# Side-chain changes in a minibinder against ScpB

The starting design was a 66-residue minibinder, two helices joined by a loop, modelled with its first helix lying across the SMC-Scp complex subunit ScpB.

Target sequence: MSTDEDGRAAGVAGLGLRPALEAVLMVVDEPATEEHLARILQRPRGAVADALRELADEYTLQRRGFDLRLVAGGWRFYTRPAYADAVEAYVLDGRHARLTQAALETLAVVAYRQPVSRSRVSAVRGVNCDGVMRTLLQRGLVEEAGAEPETGAILYRTTNYFLERMGLRGLDELPELAPFLPEADAIEAETPEGVPSFDPDAPDTPETHADDKTEF

Starting binder sequence: GDFLKKYKEKKNAMISALAHFFYKVLYYYEIFIASGENPRARKKFLEGVKEAFKELKEKVKEIEKL

A model of the two together, with the target as the first chain:
């Protein structure tokens, strides 16, 4: 197929269809529909569909490290299982931006005490969590969930993205550990966690270092 | 004994165990995403999550004995 036949005065429609599809598919973050690709590249949907199938067949016959597949109505590159070790090695090498132990511990407290204020999270952890909370917000794992009626303090919760990354359908699939976070062994009937409001008289004490338990 | 100290120890141990669990699951998720989210990688991700849950449950039982 000649790119001259598809050429317009300028822009995307003049590109070679197959290389253009490869370039777009290289950067997608979700499976791309034939209709969407056709709209972006300004080419007929039928031509796009044919080109995608041809590319997919070629990658399979060439035994590439990846496949091109249509799943749930969208096209995407997938790595072949034969190279899973290589993919894992890359992911392990690129974990420089992994969440710190402190951020993971903060996330755990939010997951089990949501909706929860930042000050309450810090009280449970015994350390200031402002920086790590900001990180969790930036990563999309935590979001604002309104304000506490009594104080106006911003409340936080885990996001749907958190559930997706954890492979959970809902928070009810998390192990039932709420009784053990912050007052699990209280002999008396003081139970700050059963009440949404923060109690300054609660028996919280400062925690020791948060990062000494990391294993990998 | 010092029940406040034991309470803090159990709390910290639980938070740490959960943090470790989250670390493992997020790691498995990143591998799944890097593979292009294919069905075989999805199965491996879900198996990894199940293993992480098993480890967490075992750790929780240890902590409950503190």
């Amino acid at each position: 197929m000649s790119t001259d036949e598809d050429g317009r005065a300028a822009g995307v429609a003049g590109l070679g269809l197959r290389p253009a599809l490869e370039a777009v598919l290289m950067v997608v973050d979700e499976p791309a529909t034939e209709e969407h690709l056709a709209r972006i590249l300004q080419r007929p949907r039928g031509a796009v569909a044919d080109a995608l199938r041809e590319l997919a067949d070629e990658y399979t016959l060439q035994r590439r490290g990846f496949d091109l597949r249509l799943v749930a109505g969208g096209w995407r590159f997938y790595t072949r299982p034969a190279y899973a070790d290589a993919v894992e090695a890359y992911v392990l090498d690129g974990r420089h931006a992994r969440l710190t132990q402190a951020a993971l511990e903060t996330l755990a407290v939010v997951a089990y005490r949501q909706p929860v204020s930042r000050s309450r999270v810090s009280a449970v952890r015994g350390v200031n969590c402002d920086g790590v909370m900001r990180t969790l917000l930036q990563r999309g794992l935590v979001e604002e969930a309104g304000a506490e009626p009594e104080t106006g303090a911003i409340l936080y919760r885990t996001t749907n993205y958190f559930l997706e990354r954890m492979g959970l359908r809902g928070l009810d699939e998390l192990p039932e550990l709420a009784p053990f976070l912050p007052e699990a062994d209280a002999i008396e009937a003081e139970t700050p966690e059963g009440v949404p409001s923060f109690d300054p008289d609660a028996p919280d004490t400062p925690e020791t270092h948060a990062d000494d338990k990391t294993e990998f | 004994g010092d029940f406040l100290k034991k309470y803090k120890e159990k709390k910290n141990a639980m938070i740490s165990a959960l943090a470790h669990f989250f670390y493992k699951v997020l790691y498995y998720y990143e591998i799944f995403i890097a593979s292009g989210e294919n069905p075989r990688a999805r199965k491996k991700f879900l198996e990894g999550v199940k293993e992480a849950f098993k480890e967490l449950k075992e750790k929780v039982k240890e902590i409950e004995k503190l």

Along that helix, binder Ile15, Leu18 and Phe22 met a largely nonpolar target surface including Ala108, Val109, Tyr112 and Met166. The binder's loop reached target Arg76 and Tyr78, while its second helix rested against target Gly167, Pro175 and Phe180. All structures and mutation effects came from computation, and none was measured experimentally.

## 1. Glycine 36 to tryptophan

Mutating binder glycine 36 to tryptophan decreased predicted affinity. The glycine had only brushed target Arg76, Phe77 and Tyr78. Tryptophan settled against Tyr78, but binder Ser35 lost its backbone hydrogen bond to target Thr79, and binder Phe45 left target Gly167. Accommodating the large ring may have cost more than it contributed.

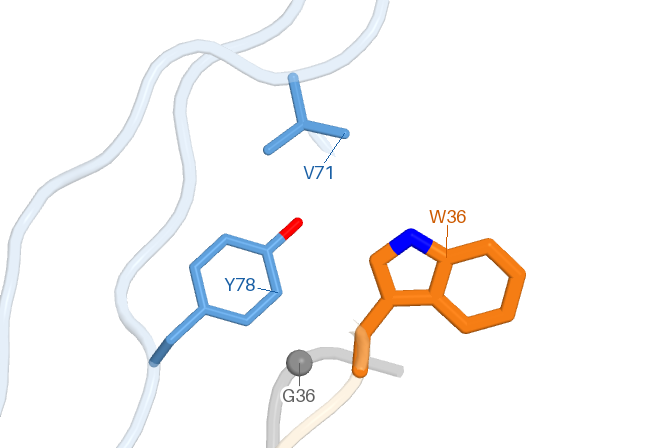
Glycine 36 to tryptophan, with the old residue in gray, the new in orange and target Val71 and Tyr78 in blue. Dashes in these pictures mark polar contacts in a single prediction; only those that persist from model to model count as bonds in the text.

## 2. Isoleucine 15 to histidine

With isoleucine 15 changed to histidine, the binder ranked far worse than the start. Isoleucine had fitted against target Glu105 and Val109, whereas the mutant could not be placed reliably. A polar ring was probably a poor substitute for branched hydrocarbon beside that valine.

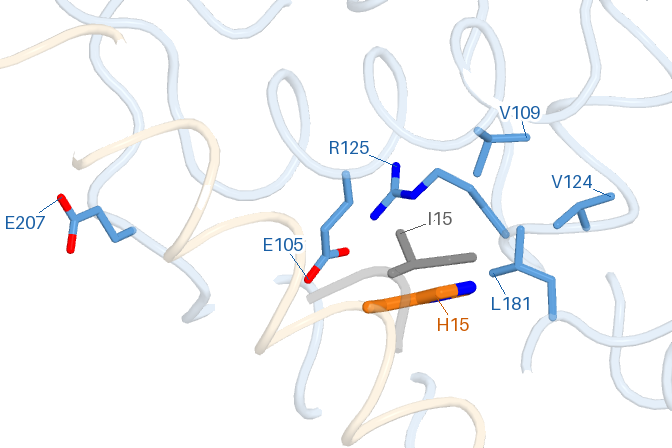
Isoleucine 15 to histidine, near target Glu105, Val109, Val124 and Arg125.

## 3. Lysine 44 to alanine

Changing binder lysine 44 to alanine left predicted binding about the same. The lysine's faint contacts with target Ala84 and Glu88 disappeared, suggesting that its charge had contributed little. The starting design remained the current lead.

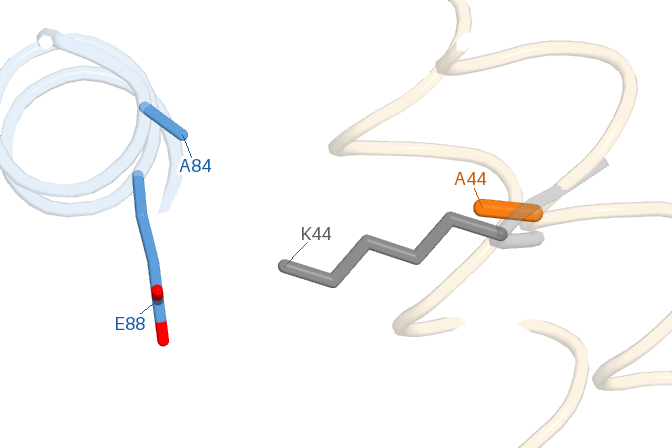
Lysine 44 to alanine, beside target Ala84 and Glu88.

## 4. Asparagine 38 to threonine

The loop mutation asparagine 38 to threonine gave a better predicted binder, which became the current lead. Asparagine had leaned on target Tyr78, while threonine only grazed target Arg69. Binder Ile31 also lost its packing against target Glu88 and Val91, and binder Ser35 its backbone bond to target Thr79. These losses did not explain the improvement.

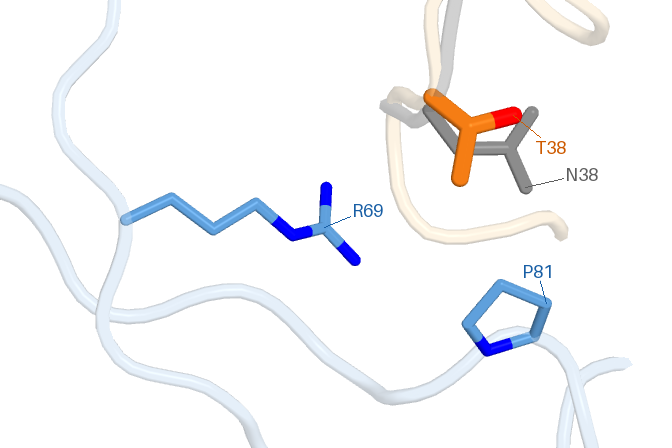
Asparagine 38 to threonine, with target Arg69 and Pro81.

## 5. Alanine 34 to lysine

Predicted binding was much weaker after mutation of binder alanine 34 to lysine. Alanine had sat lightly against target Ala84 and Glu88. Lysine reached target Val91, and the binder shifted position, perhaps because a long, charged side chain did not fit the original arrangement.

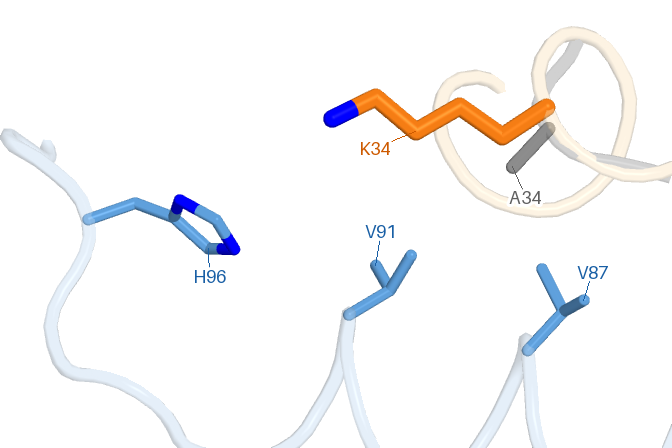
Alanine 34 to lysine, with target Val87, Val91 and His96.

## 6. Glutamate 37 to leucine

The design taking binder glutamate 37 to leucine scored below the current lead. In that lead, glutamate made only marginal contact with target Arg76 and Tyr78, and leucine kept just the latter. A greasy side chain with little to bury itself against may have suited the loop poorly.

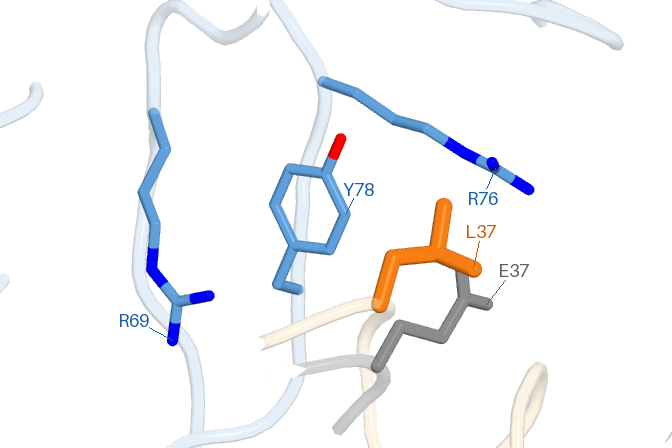
Glutamate 37 to leucine, near target Arg69, Arg76 and Tyr78.

## 7. Phenylalanine 53 to leucine

In the binder's second helix, phenylalanine 53 to leucine increased predicted affinity and joined Thr38 in the current lead. The ring had pressed against target Leu168 and Pro175, whereas leucine merely skimmed target Leu168, Glu173 and Leu174. Elsewhere, binder Tyr7 gained a hydrogen bond to the backbone of target Pro179, and binder Phe21 moved from target Met166 to Leu174. Although some other packing was lost, the smaller residue may have let the helices settle more favorably.

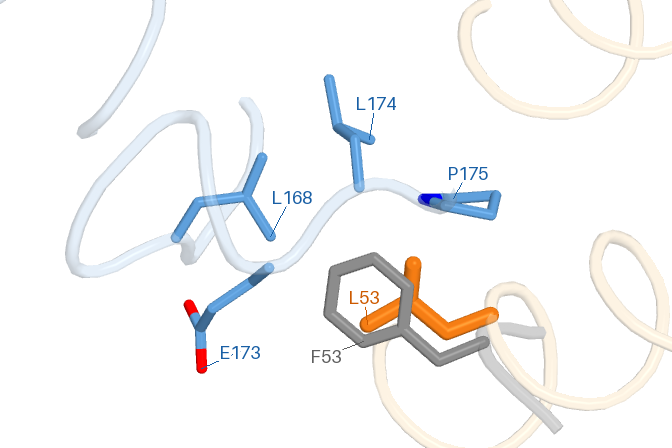
Phenylalanine 53 to leucine, with target Leu168, Glu173, Leu174 and Pro175.

## 8. Serine 35 to tryptophan

Mutating binder serine 35 to tryptophan made no clear difference to the ranking. Serine had been at the fringe of target Thr79, Pro81 and Ala84. Tryptophan lay against Ala84 and hydrogen-bonded to target Glu88, but the added contacts brought no net benefit, and serine was retained.

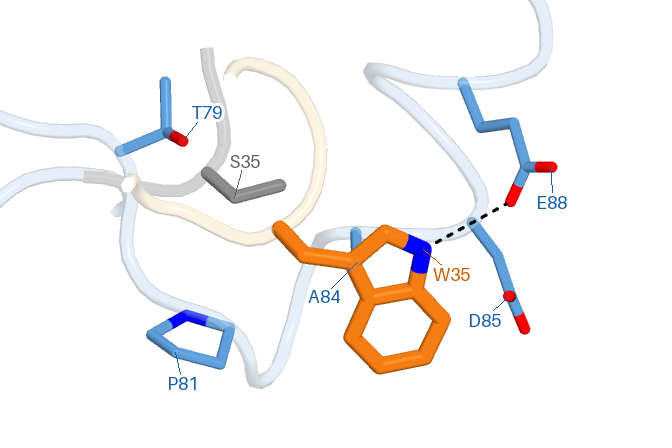
Serine 35 to tryptophan, near target Thr79, Pro81, Ala84 and Glu88.

## 9. Phenylalanine 22 to histidine

Changing phenylalanine 22 to histidine produced a far poorer predicted binder. The phenyl ring had nestled among target Leu107, Ala108, Phe162 and Met166, and without it the binder's position was uncertain. Histidine is also aromatic, but its nitrogens favor hydrogen-bond partners that this nonpolar pocket probably could not supply.

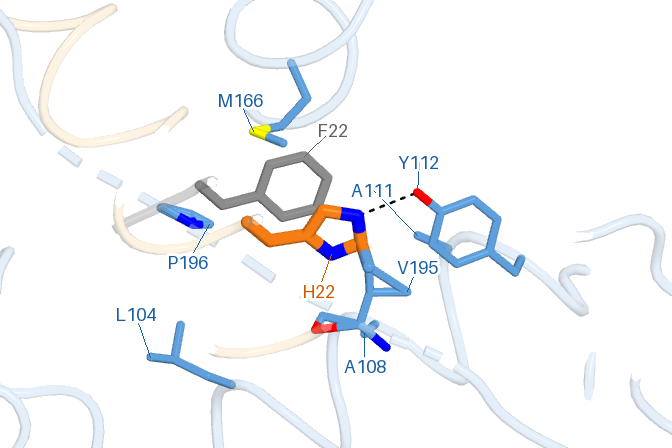
Phenylalanine 22 to histidine, with target Leu104, Ala108, Tyr112 and Met166.

## 10. Leucine 18 to valine

Shortening binder leucine 18 to valine gave a design that scored above the current lead, and Val18 was carried forward with Thr38 and Leu53. Valine preserved the contacts with target Ala108 and Tyr112 but no longer reached target Leu177. A compact hydrophobic group may have fitted more comfortably, though the contacts alone did not account for the gain.

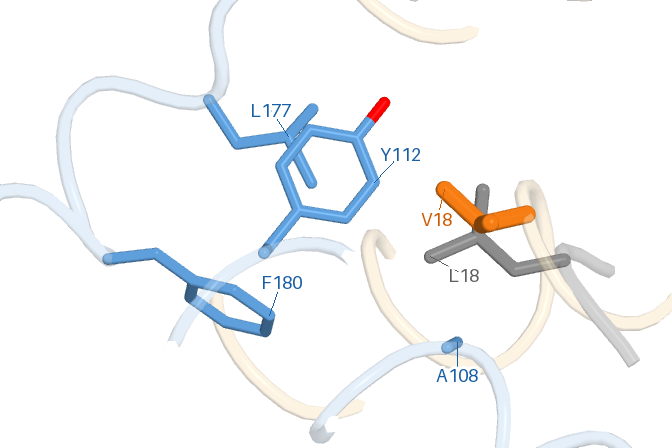
Leucine 18 to valine, with target Ala108, Tyr112, Leu177 and Phe180.

## 11. Glutamate 37 to aspartate

Predicted affinity held steady when binder glutamate 37 was changed to aspartate, and the mutation was not kept. In the current lead, glutamate now formed a salt bridge with target Arg76 and rested on target Tyr78. The shorter aspartate sustained neither interaction, implying that they added little.

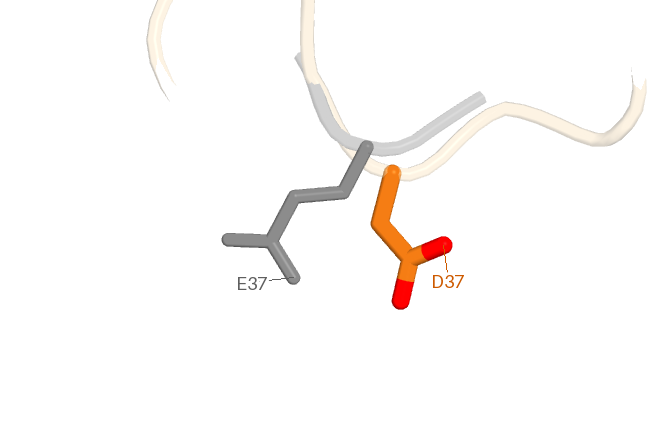
Glutamate 37 to aspartate, with no target residue near enough to show.

## 12. Tyrosine 27 to phenylalanine

With tyrosine 27 mutated to phenylalanine, the binder ranked about level with the current lead and did not replace it. Without its hydroxyl, the ring traded contact with target Arg98 for the nonpolar target residues Val91 and Leu92. The two arrangements appeared similarly acceptable.

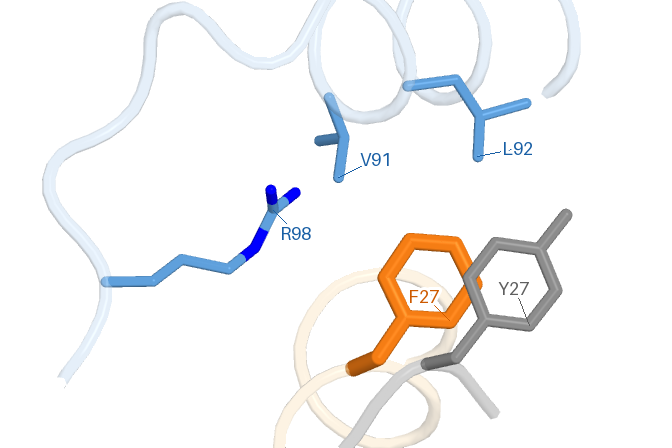
Tyrosine 27 to phenylalanine, beside target Val91, Leu92 and Arg98.

## 13. Phenylalanine 22 to valine

Mutation of binder phenylalanine 22 to valine sharply decreased predicted affinity. No dependable placement emerged once the ring was gone from the target pocket of Leu107, Ala108, Phe162 and Met166. Valine is nonpolar but small, so together with the histidine result this suggested a need for both bulk and hydrophobicity.

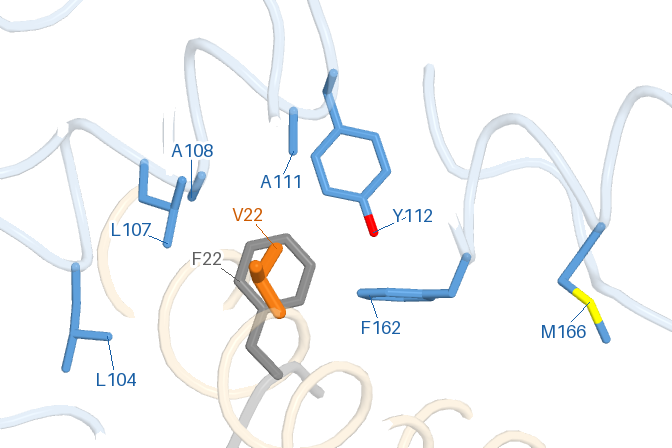
Phenylalanine 22 to valine, with target Leu107, Ala108, Phe162 and Met166.

## 14. Lysine 8 to histidine

Taking binder lysine 8 to histidine left the ranking essentially unchanged, and the current lead stood. Lysine had no consistent partner, and histidine made only glancing contact with target Glu188, as might be expected at the periphery of the interface.

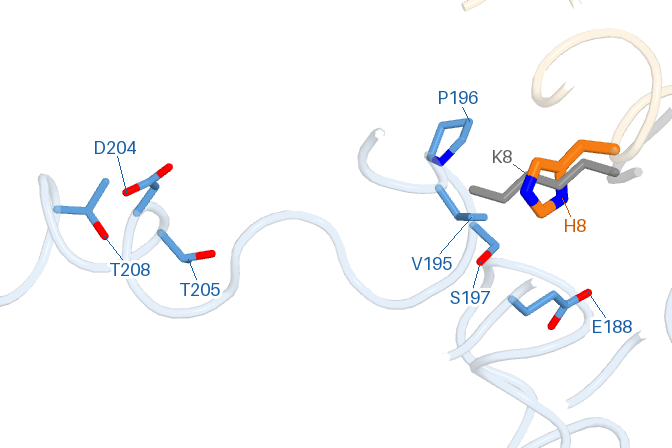
Lysine 8 to histidine, near target Glu188, Val195, Pro196 and Ser197.

## 15. Glutamate 37 to glycine

Changing glutamate 37 to glycine yielded a comparable predicted binder, which was not adopted. As with aspartate, the interactions with target Arg76 and Tyr78 vanished, along with the backbone hydrogen bond from binder Gly36 to target Arg69. The earlier leucine penalty therefore probably reflected leucine itself more than the missing charge, although it arose in a different lead.

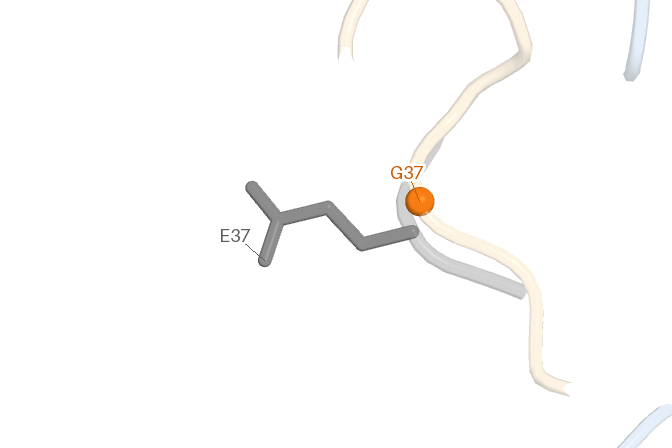
Glutamate 37 to glycine, with no target residue within drawing range.

## 16. Lysine 57 to glutamine

Predicted binding was much the same with binder lysine 57 mutated to glutamine, so lysine stayed. Both residues lay against target Pro175, a contact that likely depended on their methylene groups and needed no positive charge.

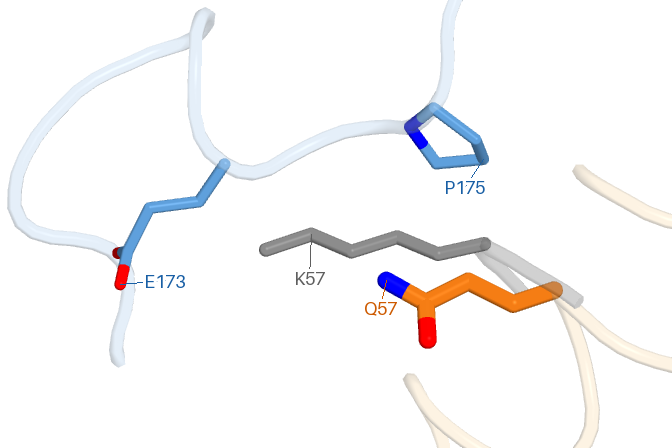
Lysine 57 to glutamine, beside target Glu173 and Pro175.

## 17. Isoleucine 15 to asparagine

The design changing binder isoleucine 15 to asparagine scored far below the current lead. Isoleucine had contacted target Glu105, Val109 and Phe180, while the mutant had no trustworthy bound model. Asparagine and histidine differ in shape but are both polar, pointing to lost hydrophobic packing as the likely common cause.

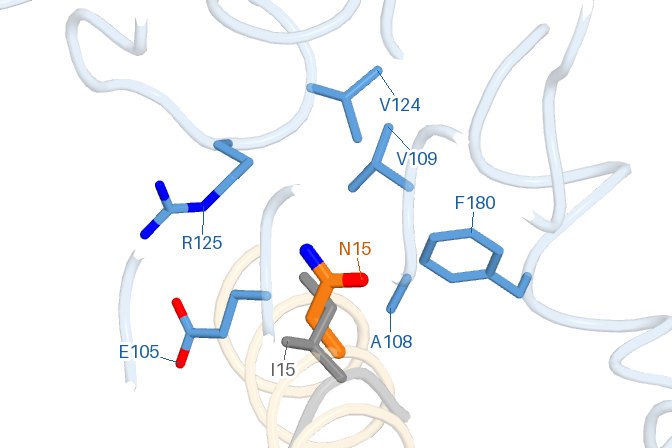
Isoleucine 15 to asparagine, with target Glu105, Val109, Val124 and Phe180.

## The resulting design

The best design combined asparagine 38 to threonine, phenylalanine 53 to leucine and leucine 18 to valine, and it ranked far better than the start.

Final binder sequence: GDFLKKYKEKKNAMISAVAHFFYKVLYYYEIFIASGETPRARKKFLEGVKEALKELKEKVKEIEKL

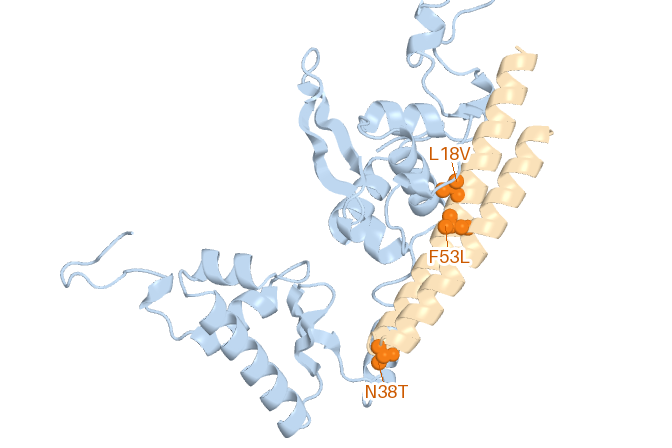
The whole final complex, with the target in pale blue, the binder in pale orange and the side chains that differ from the start as orange spheres.

## What ScpB asked of a binder

The predictions favored a hydrophobic face on the binder's first helix, anchored by an aliphatic Ile15 against target Val109 and Phe180 and a large, nonpolar Phe22 among target Leu107, Ala108, Phe162 and Met166. Smaller hydrophobic residues were preferred at binder positions 18 and 53, with valine beside target Ala108 and Tyr112 and leucine near target Leu168. Threonine was favored over asparagine at binder position 38, for no evident structural reason.

Binder positions 8, 27, 35, 44 and 57 tolerated the one substitution tried at each, and position 37 could give up its salt bridge. The predictions argued most strongly against polar residues at binder positions 15 and 22, a small side chain at 22 and lysine at 34, and less strongly against bulky hydrophobic residues at loop positions 36 and 37. Overall, they favored keeping the two nonpolar anchors and trimming the hydrophobic side chains at 18 and 53 over adding contacts around the loop.